Researcher: The surface to cover combines a stretch of helices, with arginines, a glutamate and some greasy side chains, and neighbouring loops rich in tryptophan, proline and glycine. It belongs to an HK97 gp10 family phage protein from Foxunavirus, and the binder is a nanobody. Residues are counted straight along each chain, not by an antibody scheme.

Target sequence: MELKQATPEELDKISMRQIAIDAFHMVVAERQRQIETGRTPQRDALYHMGELGRAAASYAAPKGFRRVGPDNVTPLIWPWGPGTFKSEPQTVDGRLGELAKAGALVLAEMERLLLTKS

Starting nanobody: QVQLQESGGGLVQAGGSLRLSCAASGNTIKYPNAGWYRQAPGKEREFVASIIWNGVTEYADSVKGRFTISRDNAKNTVYLQMNSLKPEDTAVYYCAVHDASDPDAPTIELYWGQGTQVTVSS

Co-folded model of the target and the binder:
Amino acid sequence: MELKQATPEELDKISMRQIAIDAFHMVVAERQRQIETGRTPQRDALYHMGELGRAAASYAAPKGFRRVGPDNVTPLIWPWGPGTFKSEPQTVDGRLGELAKAGALVLAEMERLLLTKS
Amino acid sequence: QVQLQESGGGLVQAGGSLRLSCAASGNTIKYPNAGWYRQAPGKEREFVASIIWNGVTEYADSVKGRFTISRDNAKNTVYLQMNSLKPEDTAVYYCAVHDASDPDAPTIELYWGQGTQVTVSS
């Protein structure tokens, strides 16, 4: 069986799929970092005030849409104390870092919920 | 180490009011996230209301407009004002407080009170 040469359109689809894979890897790498620093599903099982979802929403929202407290940085829905929200510059790289955290926090909440079903 | 002491429960007629208090003693929690939960006989413990360290509140749908959570930081005390009480509000009410200082702490310091009985008669 002879392999046909990829068309320009087929090469474009391969490039778009690699972008999607890279985005997933950024979220997974951040989730792994969280677990390595002690943010495990077993620890998180004690949360019951929507902390992980609130934190995910805080990072997912772009800076201009965040309602912030007196320090002009920490979103009002952020569940932890001052200085714990890690705002980034609103550049492509900064937003990717914030969005990786948002995705990882969604994963953490899903893991917490799945653990409570067992 | 933190100790929580609830008070203010009792017997009240439907339509009446009660104010629950949850006083914290021992170590000071710098960023306390507090909540009230209740458990009726034969039922699961359910969320009633919460107030996080910066004052943002949340309520269960069943109590919205009737209950108000508040905090007095000078007294290290969280309150639940319960108005327009119904027989369905009958339960043991528990206070819980979580130290929200560090999202990276290896353990979550969550403290529970012993509970206070609220009985609403028809």
């Amino acid at each position: 069986m002879e392999l046909k040469q990829a068309t320009p359109e087929e090469l474009d689809k391969i490039s778009m799929r690699q972008i999607a894979i890279d985005a997933f890897h950024m979220v997974v790498a951040e989730r792994q970092r969280q677990i390595e620093t002690g943010r495990t599903p077993q620890r998180d099982a004690l949360y019951h005030m929507g902390e992980l979802g609130r934190a995910a929403a805080s990072y997912a929202a772009p800076k201009g849409f965040r309602r912030v407290g007196p320090d002009n940085v920490t979103p009002l829905i952020w569940p932890w104390g001052p200085g714990t929200f890690k705002s980034e510059p609103q550049t492509v790289d900064g937003r990717l870092g914030e969005l990786a955290k948002a995705g990882a926090l969604v994963l953490a909440e899903m893991e917490r919920l799945l653990l409570t079903k067992s | 180490q933190v100790q929580l002491q609830e008070s203010g429960g009792g017997l009240v007629q439907a339509g009446g009011s009660l104010r629950l208090s949850c006083a914290a003693s021992g170590n000071t929690i710098k960023y306390p996230n507090a909540g009230w939960y209740r458990q009726a006989p034969g039922k699961e413990r359910e969320f009633v209301a919460s107030i996080i360290w910066n004052g943002v509140t949340e309520y269960a749908d069943s109590v919205k407009g009737r209950f108000t959570i508040s905090r007095d930081n000078a007294k290290n005390t969280v309150y639940l004002q319960m108005n327009s009480l119904k027989p369905e509000d009958t339960a043991v009410y528990y206070c819980a407080v979580h130290d929200a200082s560090d999202p990276d702490a290896p353990t979550i310091e969550l403290y529970w009170g012993q509970g206070t009985q609220v009985t609403v008669s028809s």

How does the parent sequence sit on that surface?

Modeller: In the modelled complex, binder Y31 and W53 lie against the target loop W80, G81 and P82. CDR3 supplies much of the rest: binder D104 forms a salt bridge with target R39, I108 rests against target R43, L46 and Y47, and P103 meets target W80 and T84. These contacts and every outcome below come from a model's reading of the interface; none was measured in a lab.

Researcher: Begin in CDR2, with W53Y. What happens?

Modeller: Predicted binding is essentially unchanged, so the parent sequence stays. W53 hydrogen-bonds to the backbone of target W80 and stacks against W80, G81 and P82, and Y53 reproduces all of that. Probably either aromatic ring, each with a polar group, suits this loop.

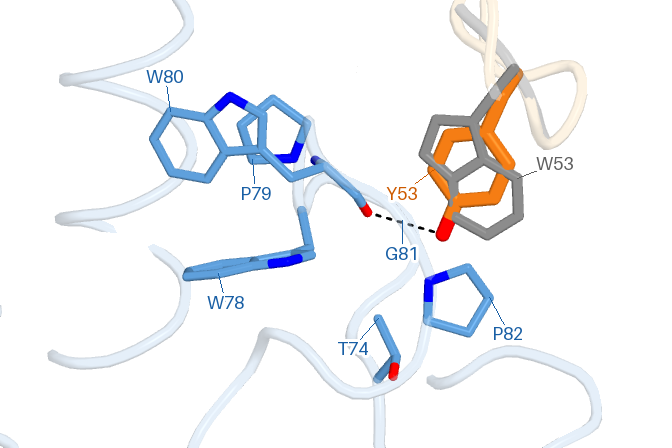
W53Y beside target W80, G81 and P82, with the old side chain gray, the new one orange and the target's residues blue. Dashes in these pictures mark polar contacts in a single prediction; a bond that most other predictions lack is treated as absent in the text.

Researcher: Take Y31L in CDR1 together with A105L in CDR3.

Modeller: Computed binding goes down by a wide margin, and the parent sequence stands. Y31 covers target G81 and P82, while the backbone of A105 hydrogen-bonds with target R43. The mutant has no reliably predicted placement, so its new contacts can't be read. Leucine's extra bulk at 105 may be a problem, but the pair doesn't show which swap matters.

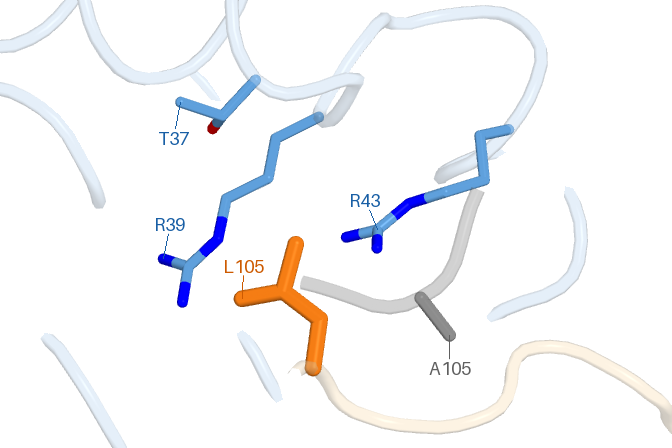
A105L, laid onto the earlier design's pose, near target T37, R39 and R43.

Researcher: And A105W by itself?

Modeller: Predicted binding is far weaker, and the parent sequence is kept. This time one swap carries the whole loss. A105 offers target R43 a backbone hydrogen bond, and the model can't place the tryptophan mutant with confidence. The likeliest reason is size: a large ring replaces a very small side chain.

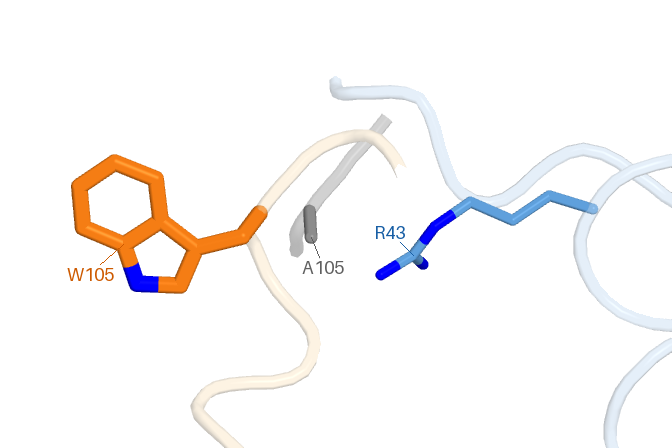
A105W near target R43.

Researcher: What about a triple mutant, G35T in CDR1 plus S101A and A105G in CDR3?

Modeller: It is predicted to bind less well, though the drop is not among the largest; the parent sequence remains. G35 only grazes target M49, S101 makes light contact with target G81 and T84, and A105 has its backbone bond to target R43. With the mutant's pose uncertain and three swaps made at once, the contacts don't identify a cause.

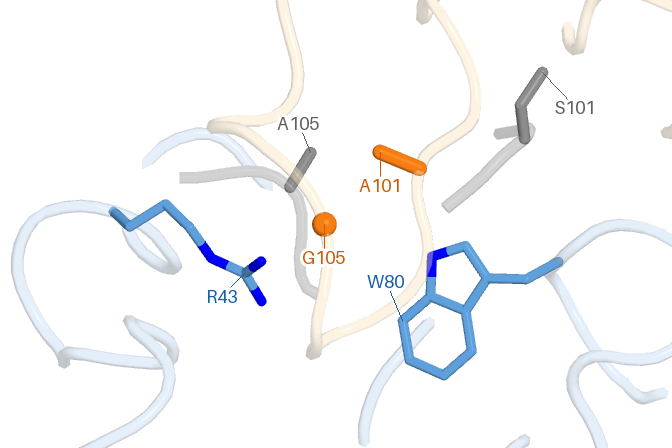
S101A and A105G, laid onto the earlier design's pose, near target R43 and W80.

Researcher: Now two CDR3 positions, P103V with L110E.

Modeller: A large fall in computed binding, so the parent sequence holds. P103 lies against target W80 and T84, and its backbone bonds with target R39 and R43; L110 rests on target H48. No dependable pose emerges for the mutant. Valine lacks proline's rigid ring, which may matter, but L110E could equally be responsible.

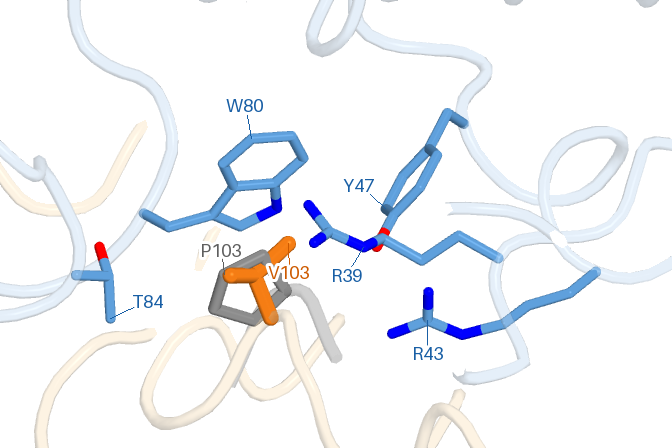
P103V among target R39, R43, Y47, W80 and T84.

Researcher: A34V in CDR1, joined with T107V in CDR3?

Modeller: Predicted binding is much weaker, and the parent sequence is retained. A34 touches target M49 lightly, and T107 does the same with target R43. Such slender contacts don't account for so large a loss, and the mutant's own interface is too uncertain to help.

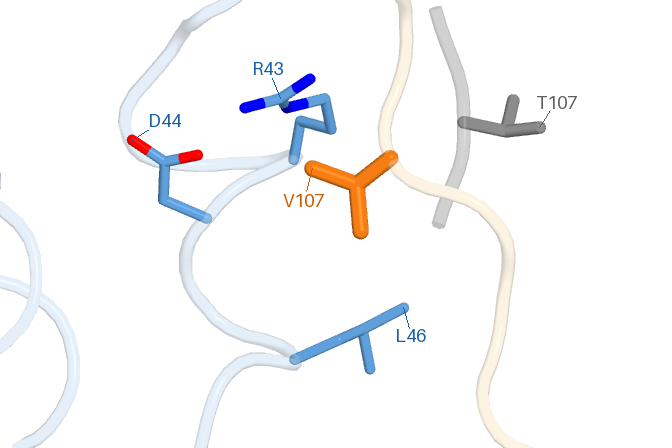
T107V, laid onto the earlier design's pose, near target R43, D44 and L46.

Researcher: Try V56I in CDR2 and H98R in CDR3.

Modeller: Computed binding goes down, a plain loss, leaving the parent sequence in place. V56 has only a faint contact with target L76, whereas H98 sits against target Y47. The model doesn't settle the mutant's position, so neither swap can be singled out and the contacts give no clear reason.

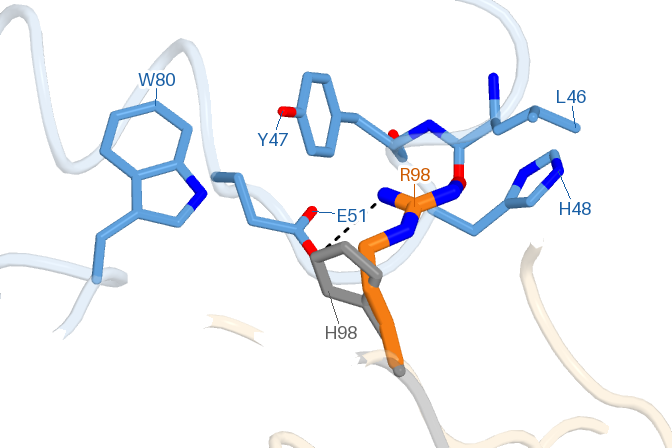
H98R among target L46, Y47, H48, E51 and W80.

Researcher: Then V56L in CDR2, with P103R and P106L in CDR3.

Modeller: The prediction is for far weaker binding; the parent sequence stays. P103 makes the contacts with target W80 and T84 already described, while V56 and P106 lie at the edge, near target L76 and R43 respectively. The pose is again unreliable. P103R removes the proline ring and brings a positive charge towards target arginines, a plausible cause that the triple swap can't confirm.

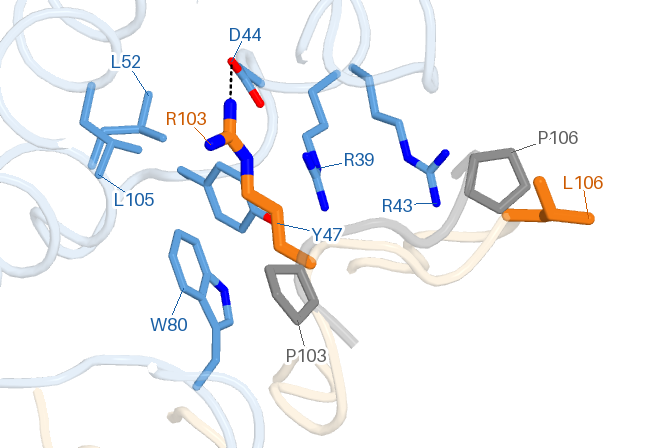
P103R and P106L among target R39, R43, D44 and W80.

Researcher: I52F, in CDR2, on its own?

Modeller: Predicted binding is stronger, and this mutant becomes the parent sequence. I52 has slight contact with target R54, L76 and W78. F52 instead settles firmly against target M49, E51, R54 and P79. The larger aromatic side chain probably fills this mixed surface better.

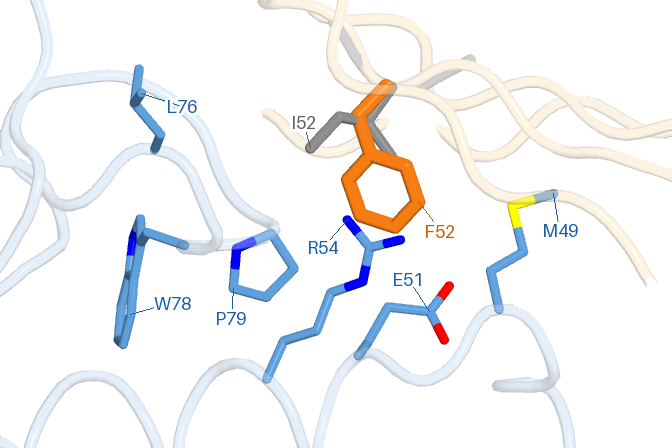
I52F among target M49, E51, R54, L76, W78 and P79.

Researcher: With F52 in the parent sequence, what does H98K do in CDR3?

Modeller: Computed binding hardly moves, so the parent sequence is unchanged. H98 now hydrogen-bonds to the backbone of target L46 and lies against L46, Y47 and M49. K98 keeps the hydrogen bond and the Y47 contact, and adds a salt bridge with target E51. That new charge pairing may be offset by the lost contact with L46 and M49.

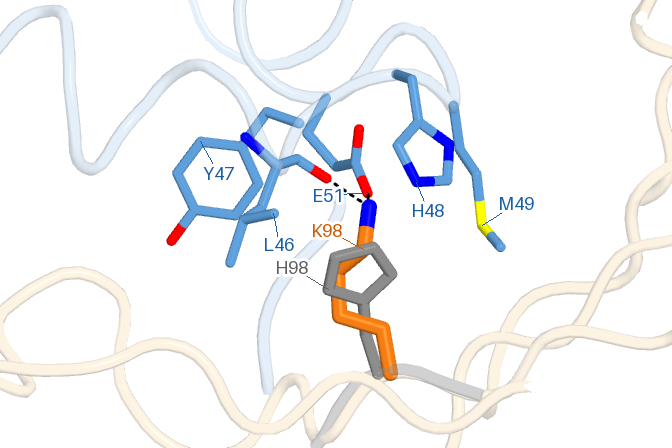
H98K among target L46, Y47, H48, M49 and E51.

Researcher: Return to position 103, with P103D alone.

Modeller: Predicted binding drops a long way, and the parent sequence stays. P103 holds a backbone bond to target R43 and covers target W80 and T84. The model finds no trustworthy pose for D103. Since nothing else changes, the loss belongs to this swap, perhaps because a charged, flexible side chain replaces a rigid, greasy ring beside the tryptophan.

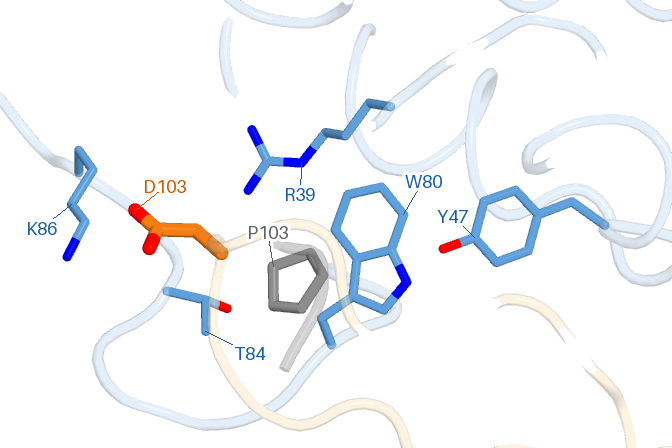
P103D among target R39, Y47, W80, T84 and K86.

Researcher: Next, N33L in CDR1 with S101T and D104E in CDR3.

Modeller: Much weaker predicted binding; the parent sequence is kept. N33 hydrogen-bonds to the backbone of target P79, S101 brushes target G81 and T84, and D104 pairs with target R39. The mutant's contacts can't be read with confidence. Leucine can't replace the asparagine side chain's hydrogen bond, which may contribute, but the three swaps are not separated.

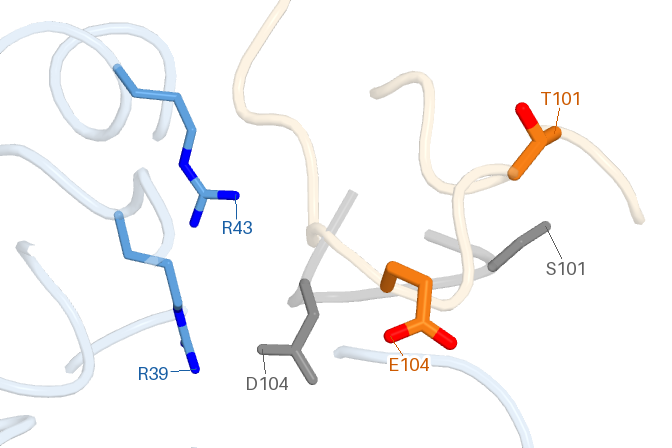
D104E and S101T, laid onto the earlier design's pose, near target R39 and R43.

Researcher: D104E again, this time with L110F, both in CDR3?

Modeller: No real change in computed binding, so the parent sequence remains. E104 keeps the salt bridge with target R39, as expected from the same negative charge. F110 touches target L46, H48 and M49, where L110 meets only L46. The wider contact brings no predicted gain. It also makes D104E a less likely culprit in the previous mutant.

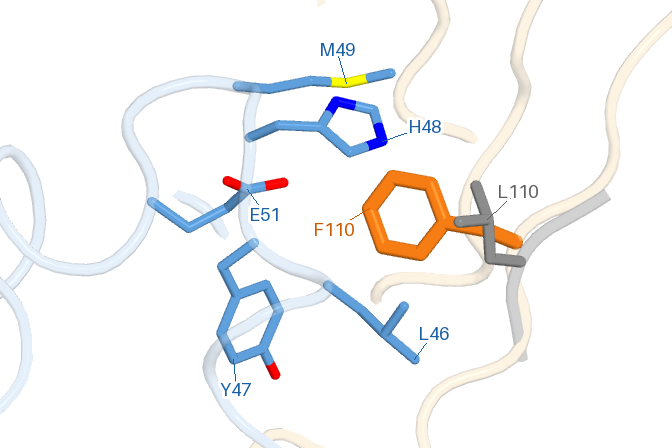
L110F among target L46, Y47, H48, M49 and E51.

Researcher: Combine E58D in CDR2 with H98K in CDR3.

Modeller: Predicted binding is stronger, and the double mutant becomes the parent sequence. E58 has a salt bridge with target R54 that the shorter D58 reduces to a slight touch. K98 again pairs with target E51 and bonds to the backbone of L46. H98K alone made no difference, so the gain appears only with E58D present. E58D is not tested alone, and the contacts don't explain why the pair does better.

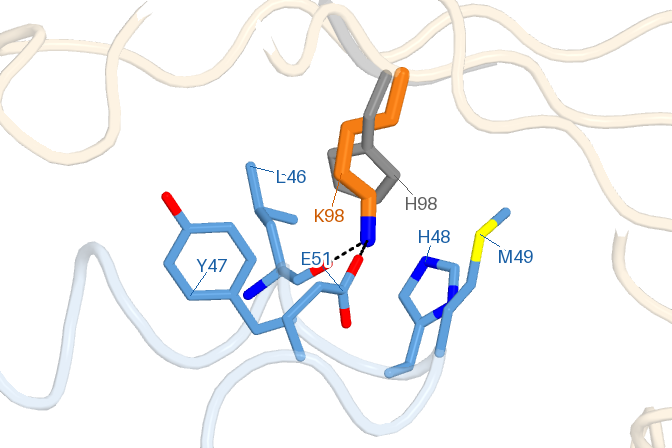
H98K among target L46, Y47, H48, M49 and E51.

Researcher: From that parent sequence, T57V in CDR2 and L110F in CDR3?

Modeller: Computed binding stays about level, and the parent sequence is not replaced. T57 loses its faint contact with target R54 on becoming valine. F110 sits more fully on target L46 and H48 than L110 does, and binder K98 also reaches target M49. Greater greasy contact at 110 again shows no predicted benefit.

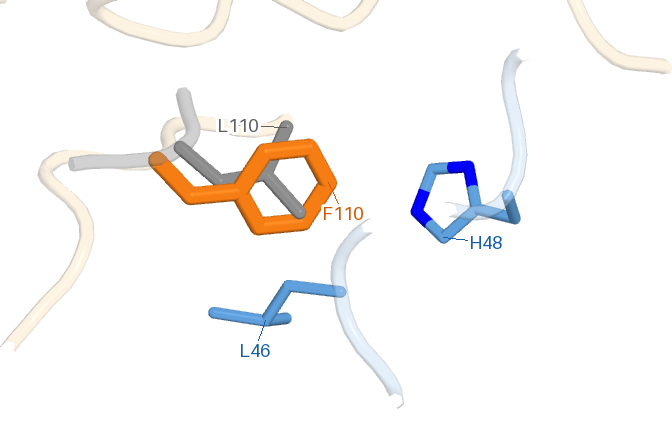
L110F near target L46 and H48.

Researcher: Three CDR3 swaps now: D104Y, A105T and L110E.

Modeller: Computed binding goes up, and this mutant is the new parent sequence. Y104 gives up the salt bridge with target R39, but hydrogen-bonds to the backbone of target T84 and covers T84 and K86. T105 keeps the backbone bond to target R43, and E110 hydrogen-bonds with target H48. Binder K98 gains a bond to H48 too, and P106 meets target G38, while V56 leaves target L76. Tyrosine's mix of ring and polar group may suit the loop, though the gain belongs to the trio.

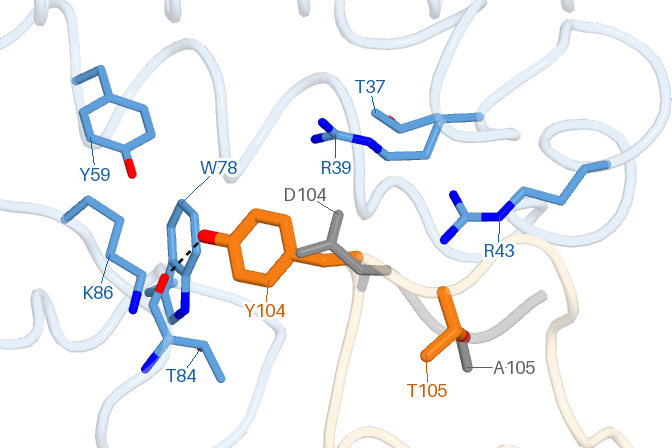
D104Y and A105T among target T37, R39, R43, Y59, W78, T84 and K86.

Researcher: Finally, F52L in CDR2 with Y104D in CDR3.

Modeller: Predicted binding is weaker, so the parent sequence stays. L52 keeps target R54 and P79 but loses M49 and E51. D104 recovers the salt bridge with target R39 and gives up T84 and K86. D58 also regains its pairing with target R54, yet the restored charge pairs don't prevent the loss. Less aromatic contact is a reasonable explanation, with the two swaps' shares unknown.

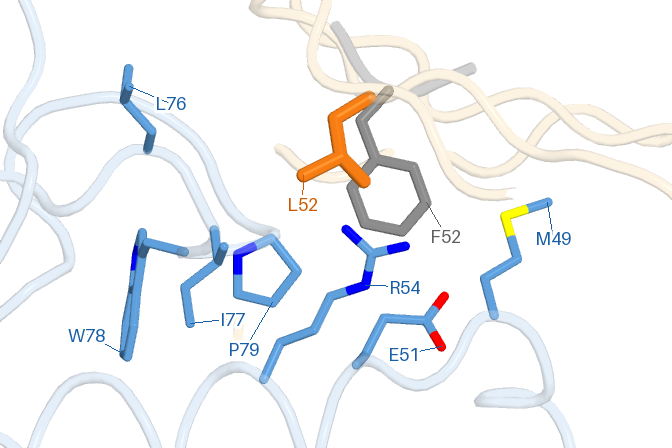
F52L among target M49, E51, R54, L76, I77, W78 and P79.

Researcher: Which design is the overall best, then?

Modeller: The one carrying I52F, E58D, H98K, D104Y, A105T and L110E. Its predicted binding is far stronger than the starting nanobody's, and its modelled interface is confident.

Final nanobody: QVQLQESGGGLVQAGGSLRLSCAASGNTIKYPNAGWYRQAPGKEREFVASIFWNGVTDYADSVKGRFTISRDNAKNTVYLQMNSLKPEDTAVYYCAVKDASDPYTPTIEEYWGQGTQVTVSS

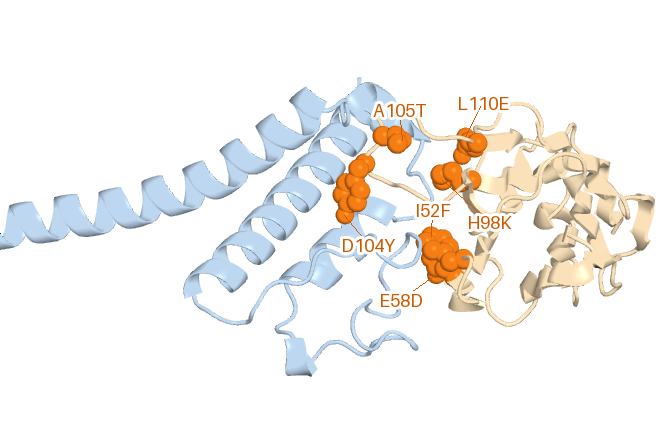
The whole final complex, with the target pale blue, the binder pale orange and the side chains that differ from the start shown as orange spheres.

Researcher: What does this target want from a binder?

Modeller: The predictions favor an aromatic side chain at 52, against target M49, E51, R54 and P79, and another at 53, where tryptophan and tyrosine do equally well on the W80 loop. Proline is the choice at 103: aspartate alone is costly, and valine and arginine appear only in mutants that lose. At 105, avoid tryptophan; leucine is suspect, while threonine is tolerated in a winning trio.

At 98, lysine can pair with target E51, but its benefit shows only alongside E58D. At 104, aspartate or glutamate can pair with target R39, while tyrosine reaches T84 and K86 and belongs to the best design. At 110, phenylalanine adds contact without predicted gain; glutamate falls in one losing pair and one winning trio, so its value depends on context or on its partners. Keeping N33 and Y31 is sensible for their contacts with P79 and with G81 and P82, though neither is tested alone.